Side-chain swaps in a nanobody designed against a probable thymidylate kinase

The target is a probable thymidylate kinase from Methanosphaera cuniculi.

Target sequence: MYIVLEGIDGSGKSTQIQLLKENLENKGYNVTIVEEPTDSDIGRIIRERLKDPEAVEKVHQIINALLFAADRLTHKKLIDDVKHDPENIIISDRSYLSSIAYQNDDVITTQWIEIINKYMPKPDLTILLDINEKEALKRCADDVSEAFEYEEFLKITREKYLKLSEFAQMKRVDASLNRTKLQDKILGIIYEELDI

Starting nanobody (VHH), numbered sequentially along the chain: QVQLVESGGGLVQAGGSLRLSCAASGYTLSTKDVGWFRQAPGKEREGVAAMLGSNGNTLYADSVKGRFTISRDKGKNTVYLQMDSLKPEDTATYYCAALLLGLSFKEAGQWGQGTQVTVSS

Predicted starting complex, target first:
């Protein structure tokens, strides 16, 4: 089974993914966590490029969209192999839907993002951890020198996620809930939607 | 006052085609996010297709990808849904909604009467 968690920075995805691994392993599943950027050579290049918040030129954004698509593909075989084993669950921290939410604009179109990612398997379930941008900023933005501009970026990205959730089959949860209540909601969705 | 009016529904045989129209008054569609939604009897309303932003970025539900195409005619202030290779499962009332200034489609708050699409087997 291939499960994806999506959400803006500060939504608590990493904490919830670790709790999911523990809970699903206690149910007898083999759980593998993958994250983007990956631990590949491509993922390393992406991490270096993301350290430059001033690289706002369109060509750099296009390069990053291509690099994320290529990096994501390094996990294709691992994900495809899980489809043939009902005892295995892959939980991904982000997917190509993050590229649509974060990178889509007038140049980097939804169709282009889908085309460059078309060889990725579709998730069996995607869960959106939805939180408002002000709460997200409090959780993650201690060192951002332009906090008001980062808040606006998080707001725009959240709006893109909310629009996506109406067309991509995402299950939205309120990520402002405390850690335990949020985990219970996520597990409830997983058990219901995947019939486990 | 904003009005969105859906038209072009009807009865069609499986494998057939229909073209739905969403016309607006008091509202310019060419620069806004516009979504098509559908609701079958006993089901929740679901998103079908969307056009995001002024350059026509599109999203599709997986169930309609490759069969449905959203487009707009800037000169007529109209958004279309071309539905090809129709299936009985596409039977529903179809609605359009336009997004106002940074809101989700759920927050748009205005749904017309819709246009019925019935696909016979």
């Amino acid at each position: 089974m291939y499960i994806v968690l999506e959400g803006i920075d500060g939504s608590g995805k990493s904490t919830q993914i670790q709790l999911l691994k523990e809970n699903l392993e206690n149910k007898g599943y083999n759980v593998t966590i993958v994250e983007e950027p990956t631990d590949s050579d491509i993922g390393r290049i992406i991490r270096e490029r993301l350290k430059d918040p001033e690289a706002v030129e369109k060509v750099h954004q296009i390069i990053n969209a291509l690099l994320f698509a290529a990096d994501r593909l390094t996990h294709k075989k691992l994900i495809d192999d899980v489809k043939h084993d009902p005892e295995n669950i892959i939980i991904s921290d982000r997917s190509y839907l993050s590229s649509i939410a974060y990178q889509n604009d007038d140049v980097i179109t939804t169709q282009w993002i889908e085309i460059i990612n078309k060889y990725m398997p579709k998730p069996d379930l995607t869960i959106l951890l939805d939180i408002n941008e002000k709460e997200a900023l409090k959780r993650c933005a201690d060192d951002v020198s332009e906090a008001f501009e980062y808040e606006e970026f998080l707001k725009i990205t959240r709006e893109k996620y909310l629009k996506l959730s109406e067309f991509a089959q995402m299950k939205r949860v309120d990520a402002s809930l405390n850690r335990t209540k949020l985990q219970d909601k996520i597990l409830g969705i997983i058990y219901e939607e995947l019939d486990i | 006052q904003v009005q969105l009016v859906e038209s072009g529904g009807g009865l069609v045989q499986a494998g057939g085609s229909l073209r739905l129209s969403c016309a607006a008054s008091g509202y310019t569609l060419s620069t806004k996010d516009v979504g098509w939604f559908r609701q079958a009897p006993g089901k929740e309303r679901e998103g079908v297709a969307a056009m995001l932003g002024s350059n026509g970025n599109t999203l599709y539900a997986d169930s309609v990808k490759g069969r449905f195409t959203i487009s707009r005619d800037k000169g007529k202030n109209t958004v279309y849904l071309q539905m090809d290779s129709l299936k009985p499962e596409d039977t529903a009332t179809y609605y359009c909604a336009a997004l106002l200034l940074g809101l989700s489609f759920k927050e748009a708050g205005q749904w017309g009467q819709g246009t019925q699409v019935t696909v016979s087997s």

All structures and changes in binding described here are computed, and none has been measured.

Trial 1 applies L52I+L101M to the starting nanobody, which serves as the reference until a variant surpasses it. Leu52 in CDR2 grazes the target's Lys163, and Leu101 in CDR3 has no consistent partner. The pair is predicted to be damaging and is dropped. The variant cannot be placed reliably on the target, and the effects of the two swaps cannot be separated.

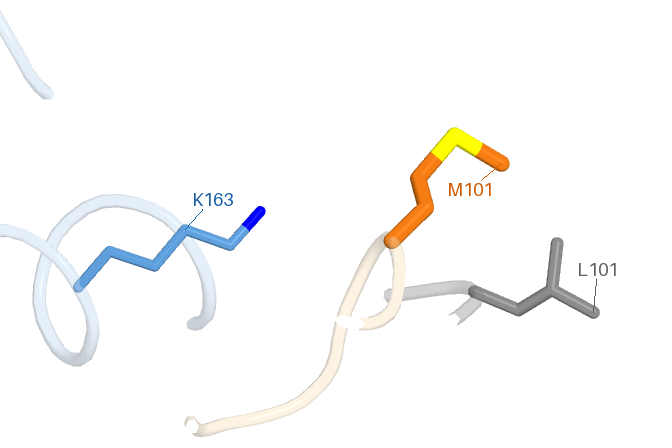
L101M is overlaid on the earlier pose near Lys163, with the old side chain gray, the new one orange and the target blue. Each close-up shows one of several predicted models, with close polar atoms joined by dashes; the description keeps to bonds found in a majority of the models.

Trial 2 makes S54K in CDR2, where the serine brushes the target's Asp106. Predicted affinity increases, and the variant becomes the reference. Lys54 finds no lasting partner, but the binder's Leu52 and Leu59 now rest against target Lys163, and its Tyr60 backbone hydrogen-bonds to target Gln169. The binder's Thr58 loses a backbone bond to target Thr110, and its Phe105 stops packing against target Glu166. The benefit may come from this resettling, or from a loose attraction to the acidic target loop around Asp106.

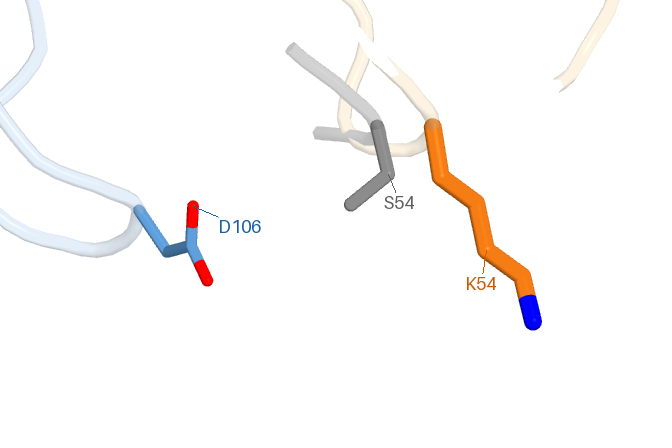
S54K is shown beside the target's Asp106.

Trial 3 combines D33T+N55V+G102F, one swap in each CDR. Asp33 forms a salt bridge with the target's Lys163, Asn55 lies against its Asp106, and Gly102 has no regular contact. The variant scores far below the reference and has no dependable pose. Losing the charge pair is a plausible cause, as is replacing a flexible glycine with a bulky ring, but neither is isolated.

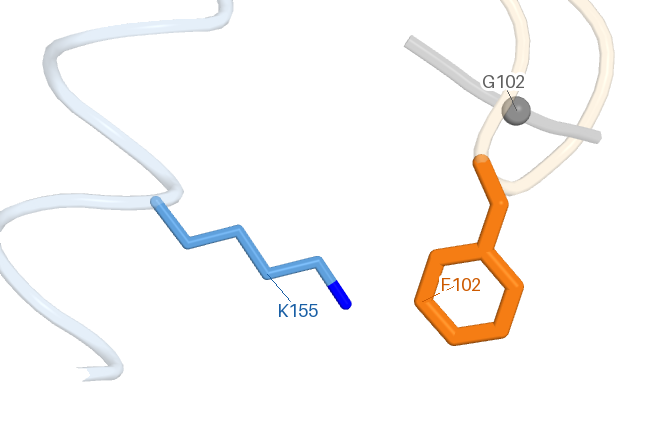
G102F is overlaid on the earlier pose near the target's Lys155.

Trial 4 pairs L52I+N55K in CDR2, where Leu52 packs against the target's Lys163 and Asn55 against its Asp106. Predicted affinity decreases sharply. Lysine might seem suited to the nearby aspartate, but the modelled complex is too uncertain to show such a pairing or to implicate either swap.

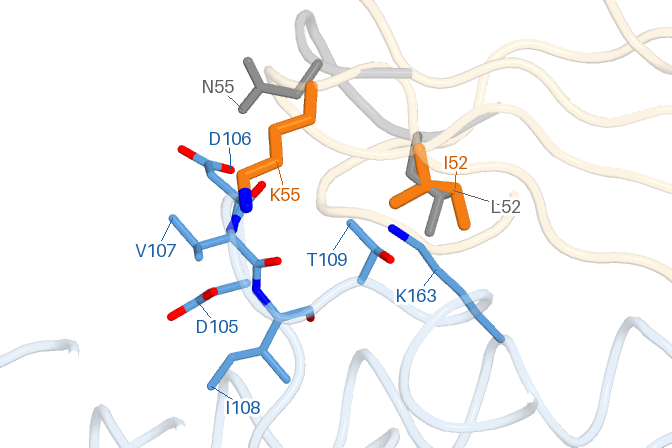
L52I+N55K is overlaid on the earlier pose, with target residues Asp105 to Thr109 and Lys163.

Trial 5 tests L99E in CDR3, at a leucine that only skims the target's Lys163. The swap is predicted to be tolerated, with no clear gain, and is not kept. Glu99 forms no persistent contact despite the opposite charge nearby. The leucine apparently contributes little in this design.

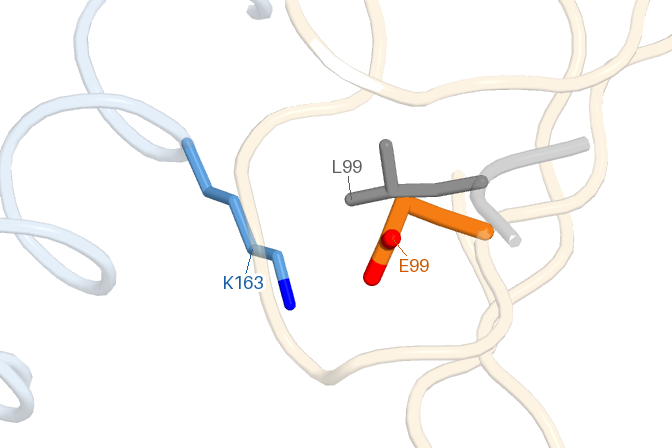
L99E is shown near the target's Lys163.

Trial 6 introduces L99F+F105Y in CDR3. Leu99 lightly touches the target's Lys163, while Phe105 packs against its Phe167 and hydrogen-bonds through the backbone to its Glu166. This variant is far inferior by the score, and its placement is unreliable. A ring at 99 could crowd the interface, or the tyrosine hydroxyl could suit a nonpolar contact poorly, but the pair does not distinguish these possibilities.

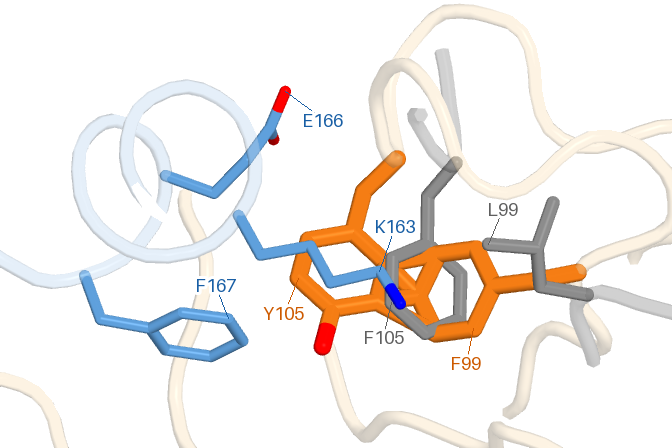
L99F+F105Y is shown with the target's Lys163, Glu166 and Phe167.

Trial 7 makes L52I alone, changing the leucine that rests on the target's Lys163. The variant is predicted to bind much more weakly and yields no trustworthy pose. Isoleucine branches closer to the backbone than leucine, which may disturb CDR2 in this background. The swap could by itself account for the loss in trial 4.

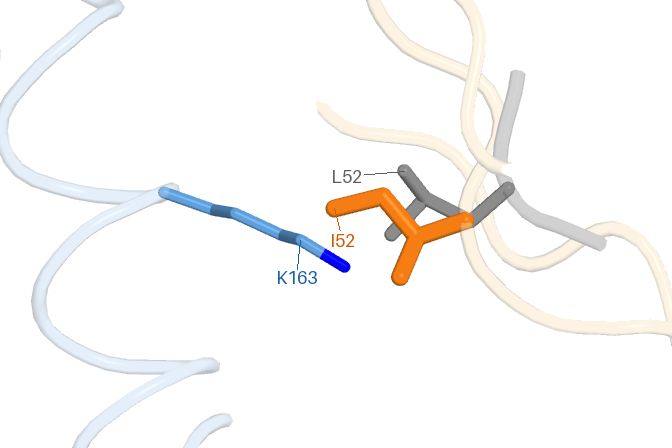
L52I is shown beside the target's Lys163.

Trial 8 changes CDR3 with L101E+L103I. Leu101 has no stable contact, and Leu103 lies against the target's Glu159. The pair is predicted to be advantageous and is carried into the reference. Ile103 keeps the Glu159 contact and also reaches target Leu162, while the binder's Phe105 regains its packing against target Glu166. Glu101 has no fixed partner. A better nonpolar fit along this target helix is a reasonable explanation, although neither swap can be credited alone.

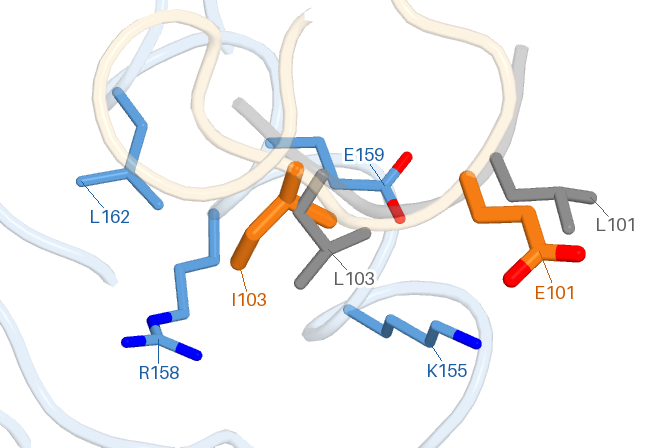
L101E+L103I is shown with the target's Lys155, Arg158, Glu159 and Leu162.

Trial 9 applies N55K+K106E. Asn55 now both packs against and hydrogen-bonds to the target's Asp106, and the backbone of the binder's Lys106, in CDR3, bonds to the target's Glu166. The result scores far below the reference. No convincing pose emerges, so it is unclear whether the loss of the asparagine, the charge reversal or their combination is responsible.

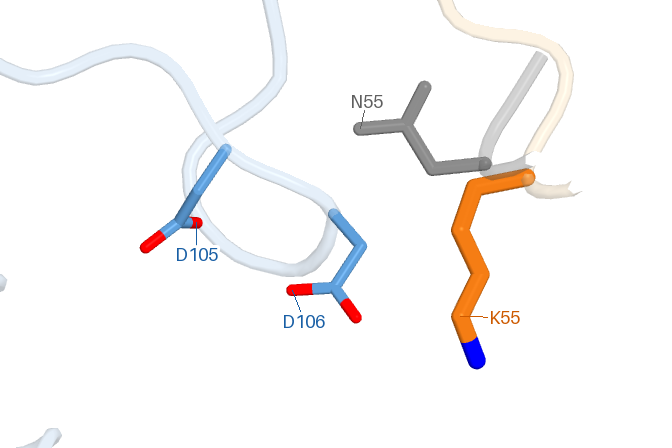
N55K is shown with the target's Asp105 and Asp106.

Trial 10 combines D33N+S104E+F105M. Asp33 holds the salt bridge to the target's Lys163, Ser104 hydrogen-bonds to its Glu166, and Phe105 bonds to Glu166 through the backbone while packing against it and Phe167. Predicted affinity decreases greatly, and the binding geometry is left undefined. Each swap could contribute, since together they remove a charge pair, put an acid beside an acid and take away an aromatic ring.

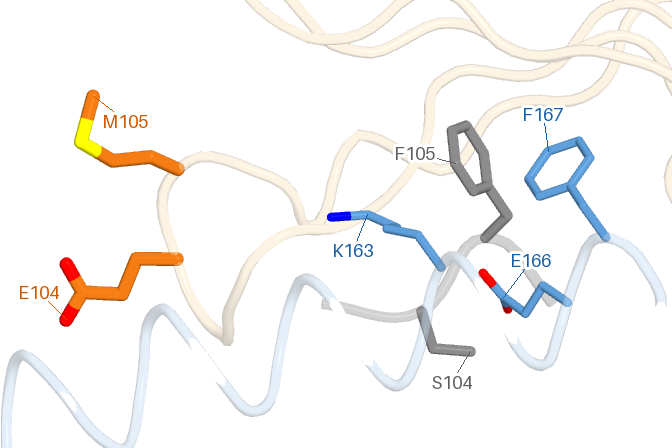
S104E+F105M is overlaid on the earlier pose, with the target's Lys163, Glu166 and Phe167.

Trial 11 tests L52I+N55K+K106E, at residues that touch the target's Lys163, Asp106 and Glu166, respectively. The variant scores level with the reference and is not adopted. Ile52 still packs against Lys163, Lys55 lies against Asp106 without the hydrogen bond, and Glu106 retains the backbone bond. The binder's Leu59 gains contact with target Phe167, while its Ser104 loses the bond to Glu166. Adding L52I thus offsets the loss in trial 9, although it was damaging alone in trial 7. The contacts do not explain this dependence on context.

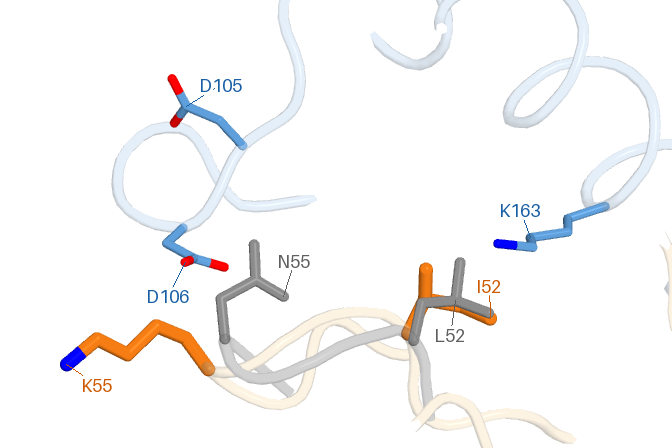
L52I+N55K is shown with the target's Asp105, Asp106 and Lys163.

Trial 12 makes N55K+E101L+K106E. Asn55 bonds to the target's Asp106 and the Lys106 backbone to its Glu166, whereas Glu101 has no steady partner. The combination is predicted to be severely damaging, with no credible pose. Unlike L52I, restoring leucine at 101 does not compensate for N55K+K106E.

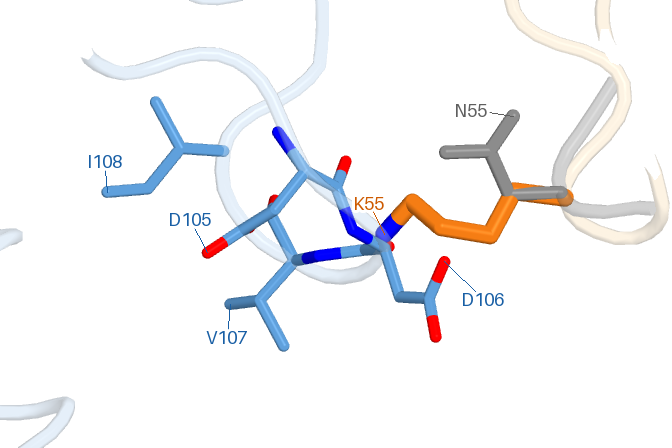
N55K is overlaid on the earlier pose beside target residues Asp105 to Ile108.

Trial 13 isolates K106E, at the lysine whose backbone bonds to the target's Glu166. Predicted affinity is essentially unchanged, and the reference stands. The bond survives, as expected for a main-chain interaction, although the new carboxylate sits near that of Glu166. The binder's Ser104 again loses its bond to Glu166, and its Leu59 gains contact with target Phe167. The comparison points to N55K, alone or in concert with K106E, as the liability in trial 9.

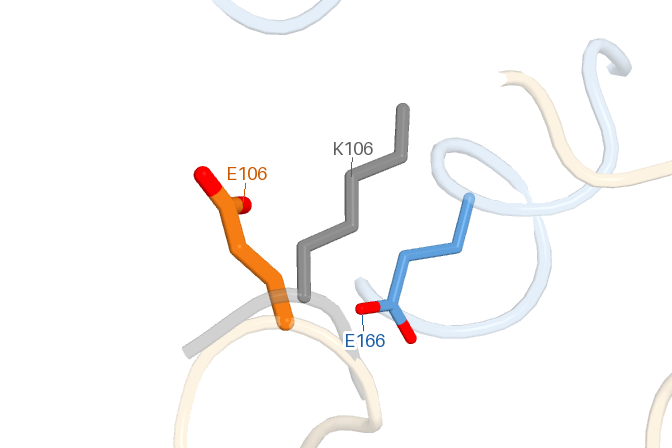
K106E is shown next to the target's Glu166.

Trial 14 makes F105D, replacing the residue that packs against the target's Glu166 and Phe167 and bonds to Glu166 through its backbone. The variant is predicted to bind more weakly. Asp105 of the binder holds no contact, and its neighbors also let go: Ile103 leaves target Glu159, and Ser104 and Lys106 lose their bonds to Glu166. The ring probably anchors this stretch of CDR3, a role that a short acid beside a glutamate and a phenylalanine is poorly suited to fill.

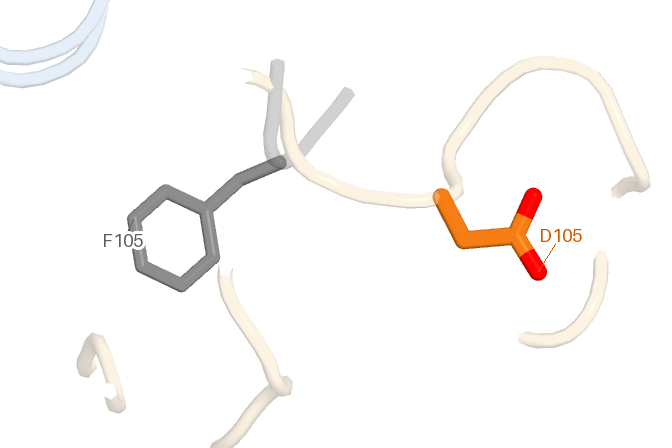
F105D is shown with the old binder overlaid on the new pose and no target residue close enough to draw.

Trial 15 combines T31D+L52I+A108G. Thr31 in CDR1 and Ala108 in CDR3 have no sustained target contact, and Leu52 packs against the target's Lys163. The variant scores far above the reference and replaces it. Asp31 and Gly108 remain without partners, Ile52 only grazes Lys163, and the binder's Phe105 stops packing against target Glu166. These contacts do not account for the gain. Altered loop shape or overall charge may contribute, but the credit belongs to the set as a whole.

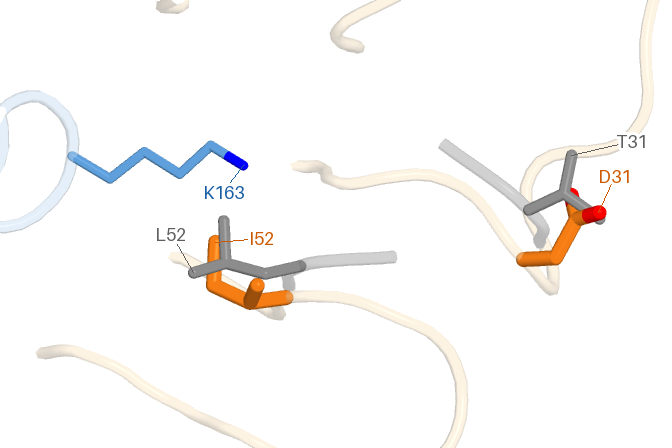
T31D+L52I is shown with the target's Lys163.

Trial 16 applies T58H+L59M in CDR2. The Thr58 backbone bonds to the target's Thr110, and Leu59 packs against its Lys163, Leu164 and Phe167. The pair is predicted to be tolerated but offers no advantage and is set aside. His58 bonds to target Gln111 instead, and Met59 keeps Leu164 and Phe167 while exchanging Lys163 for Thr110. Among other shifts, the binder's Glu107 gains a salt bridge to target Arg172, while its Asn57 and Tyr60 lose bonds to target Asp105 and Gln169. Gains and losses appear to cancel, with methionine preserving the nonpolar character of position 59.

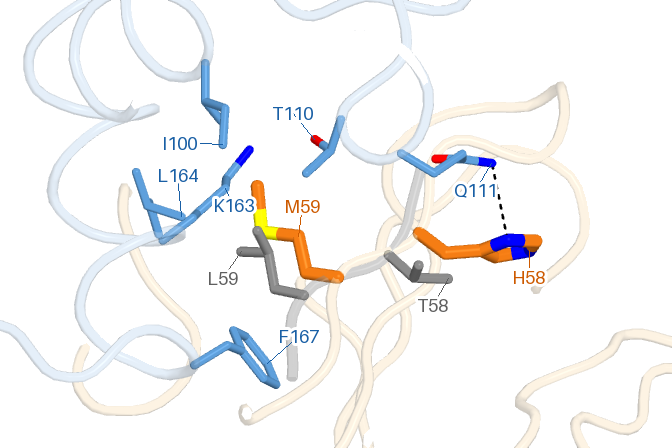
T58H+L59M is shown with target residues including Thr110, Gln111, Lys163, Leu164 and Phe167.

Trial 17 makes L99D+K106A in CDR3, where Leu99 brushes the target's Lys163 and the Lys106 backbone bonds to its Glu166. The variant is on a par with the reference by the score and is not retained. Asp99 forms a salt bridge with Lys163, Ala106 keeps the backbone bond, and the binder's Asp33 and Phe105 gain packing against Lys163. However, its Ile103 leaves target Glu159 and Leu162, and its Ser104 releases Glu166, which may offset the new charge pair.

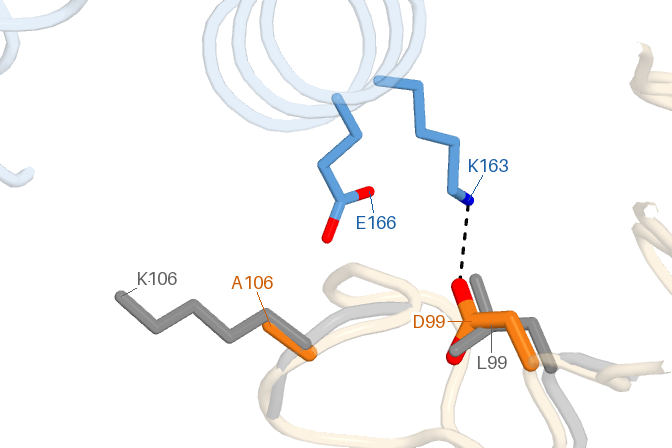
L99D+K106A is shown with the target's Lys163 and Glu166.

The best design is that of trial 15, which carries T31D+L52I+S54K+L101E+L103I+A108G. It is predicted to bind much more tightly than the starting nanobody, and its interface is modelled with confidence.

Final sequence: QVQLVESGGGLVQAGGSLRLSCAASGYTLSDKDVGWFRQAPGKEREGVAAMIGKNGNTLYADSVKGRFTISRDKGKNTVYLQMDSLKPEDTATYYCAALLEGISFKEGGQWGQGTQVTVSS

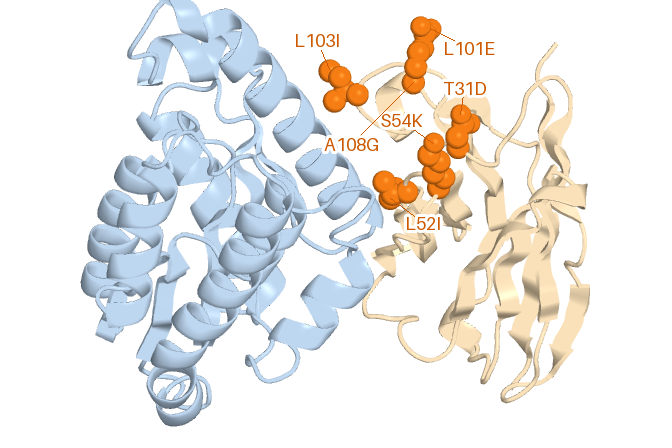
The final complex is shown with the target pale blue, the binder pale orange and the side chains that differ from the start as orange spheres.

The predictions favor a binder that covers the target's Phe167 with nonpolar side chains, here Phe37, Ala50, Leu59 and Phe105. The case for keeping the ring at 105 is the most direct, while methionine appears acceptable at 59 alongside His58. Along the same target helix, the favored design sets Ile103 against Glu159 and Leu162, pairs Asp33 with Lys163, and offers Glu166 hydrogen bonds from Ser104 and the backbones of Gly47, Phe105 and Lys106. Beyond that helix, the binder's Asn57 bonds to target Asn104, Asp105 and Thr110, and its Asp62 and Lys65 form salt bridges with target Lys122 and Glu114, although none of these binder residues was varied.

The predictions argue against an acid at binder position 105 and, less directly, against lysine at 55 or replacing Asp33, which was tried only alongside other swaps. Positions 99 and 106 are more permissive, but the acids tried there bring no net gain. Lys54, Glu101, Asp31 and Gly108 belong to the favored design despite having no steady target contact, and Ile52 fares well only in certain combinations, so such swaps are best judged in the sequence that will carry them.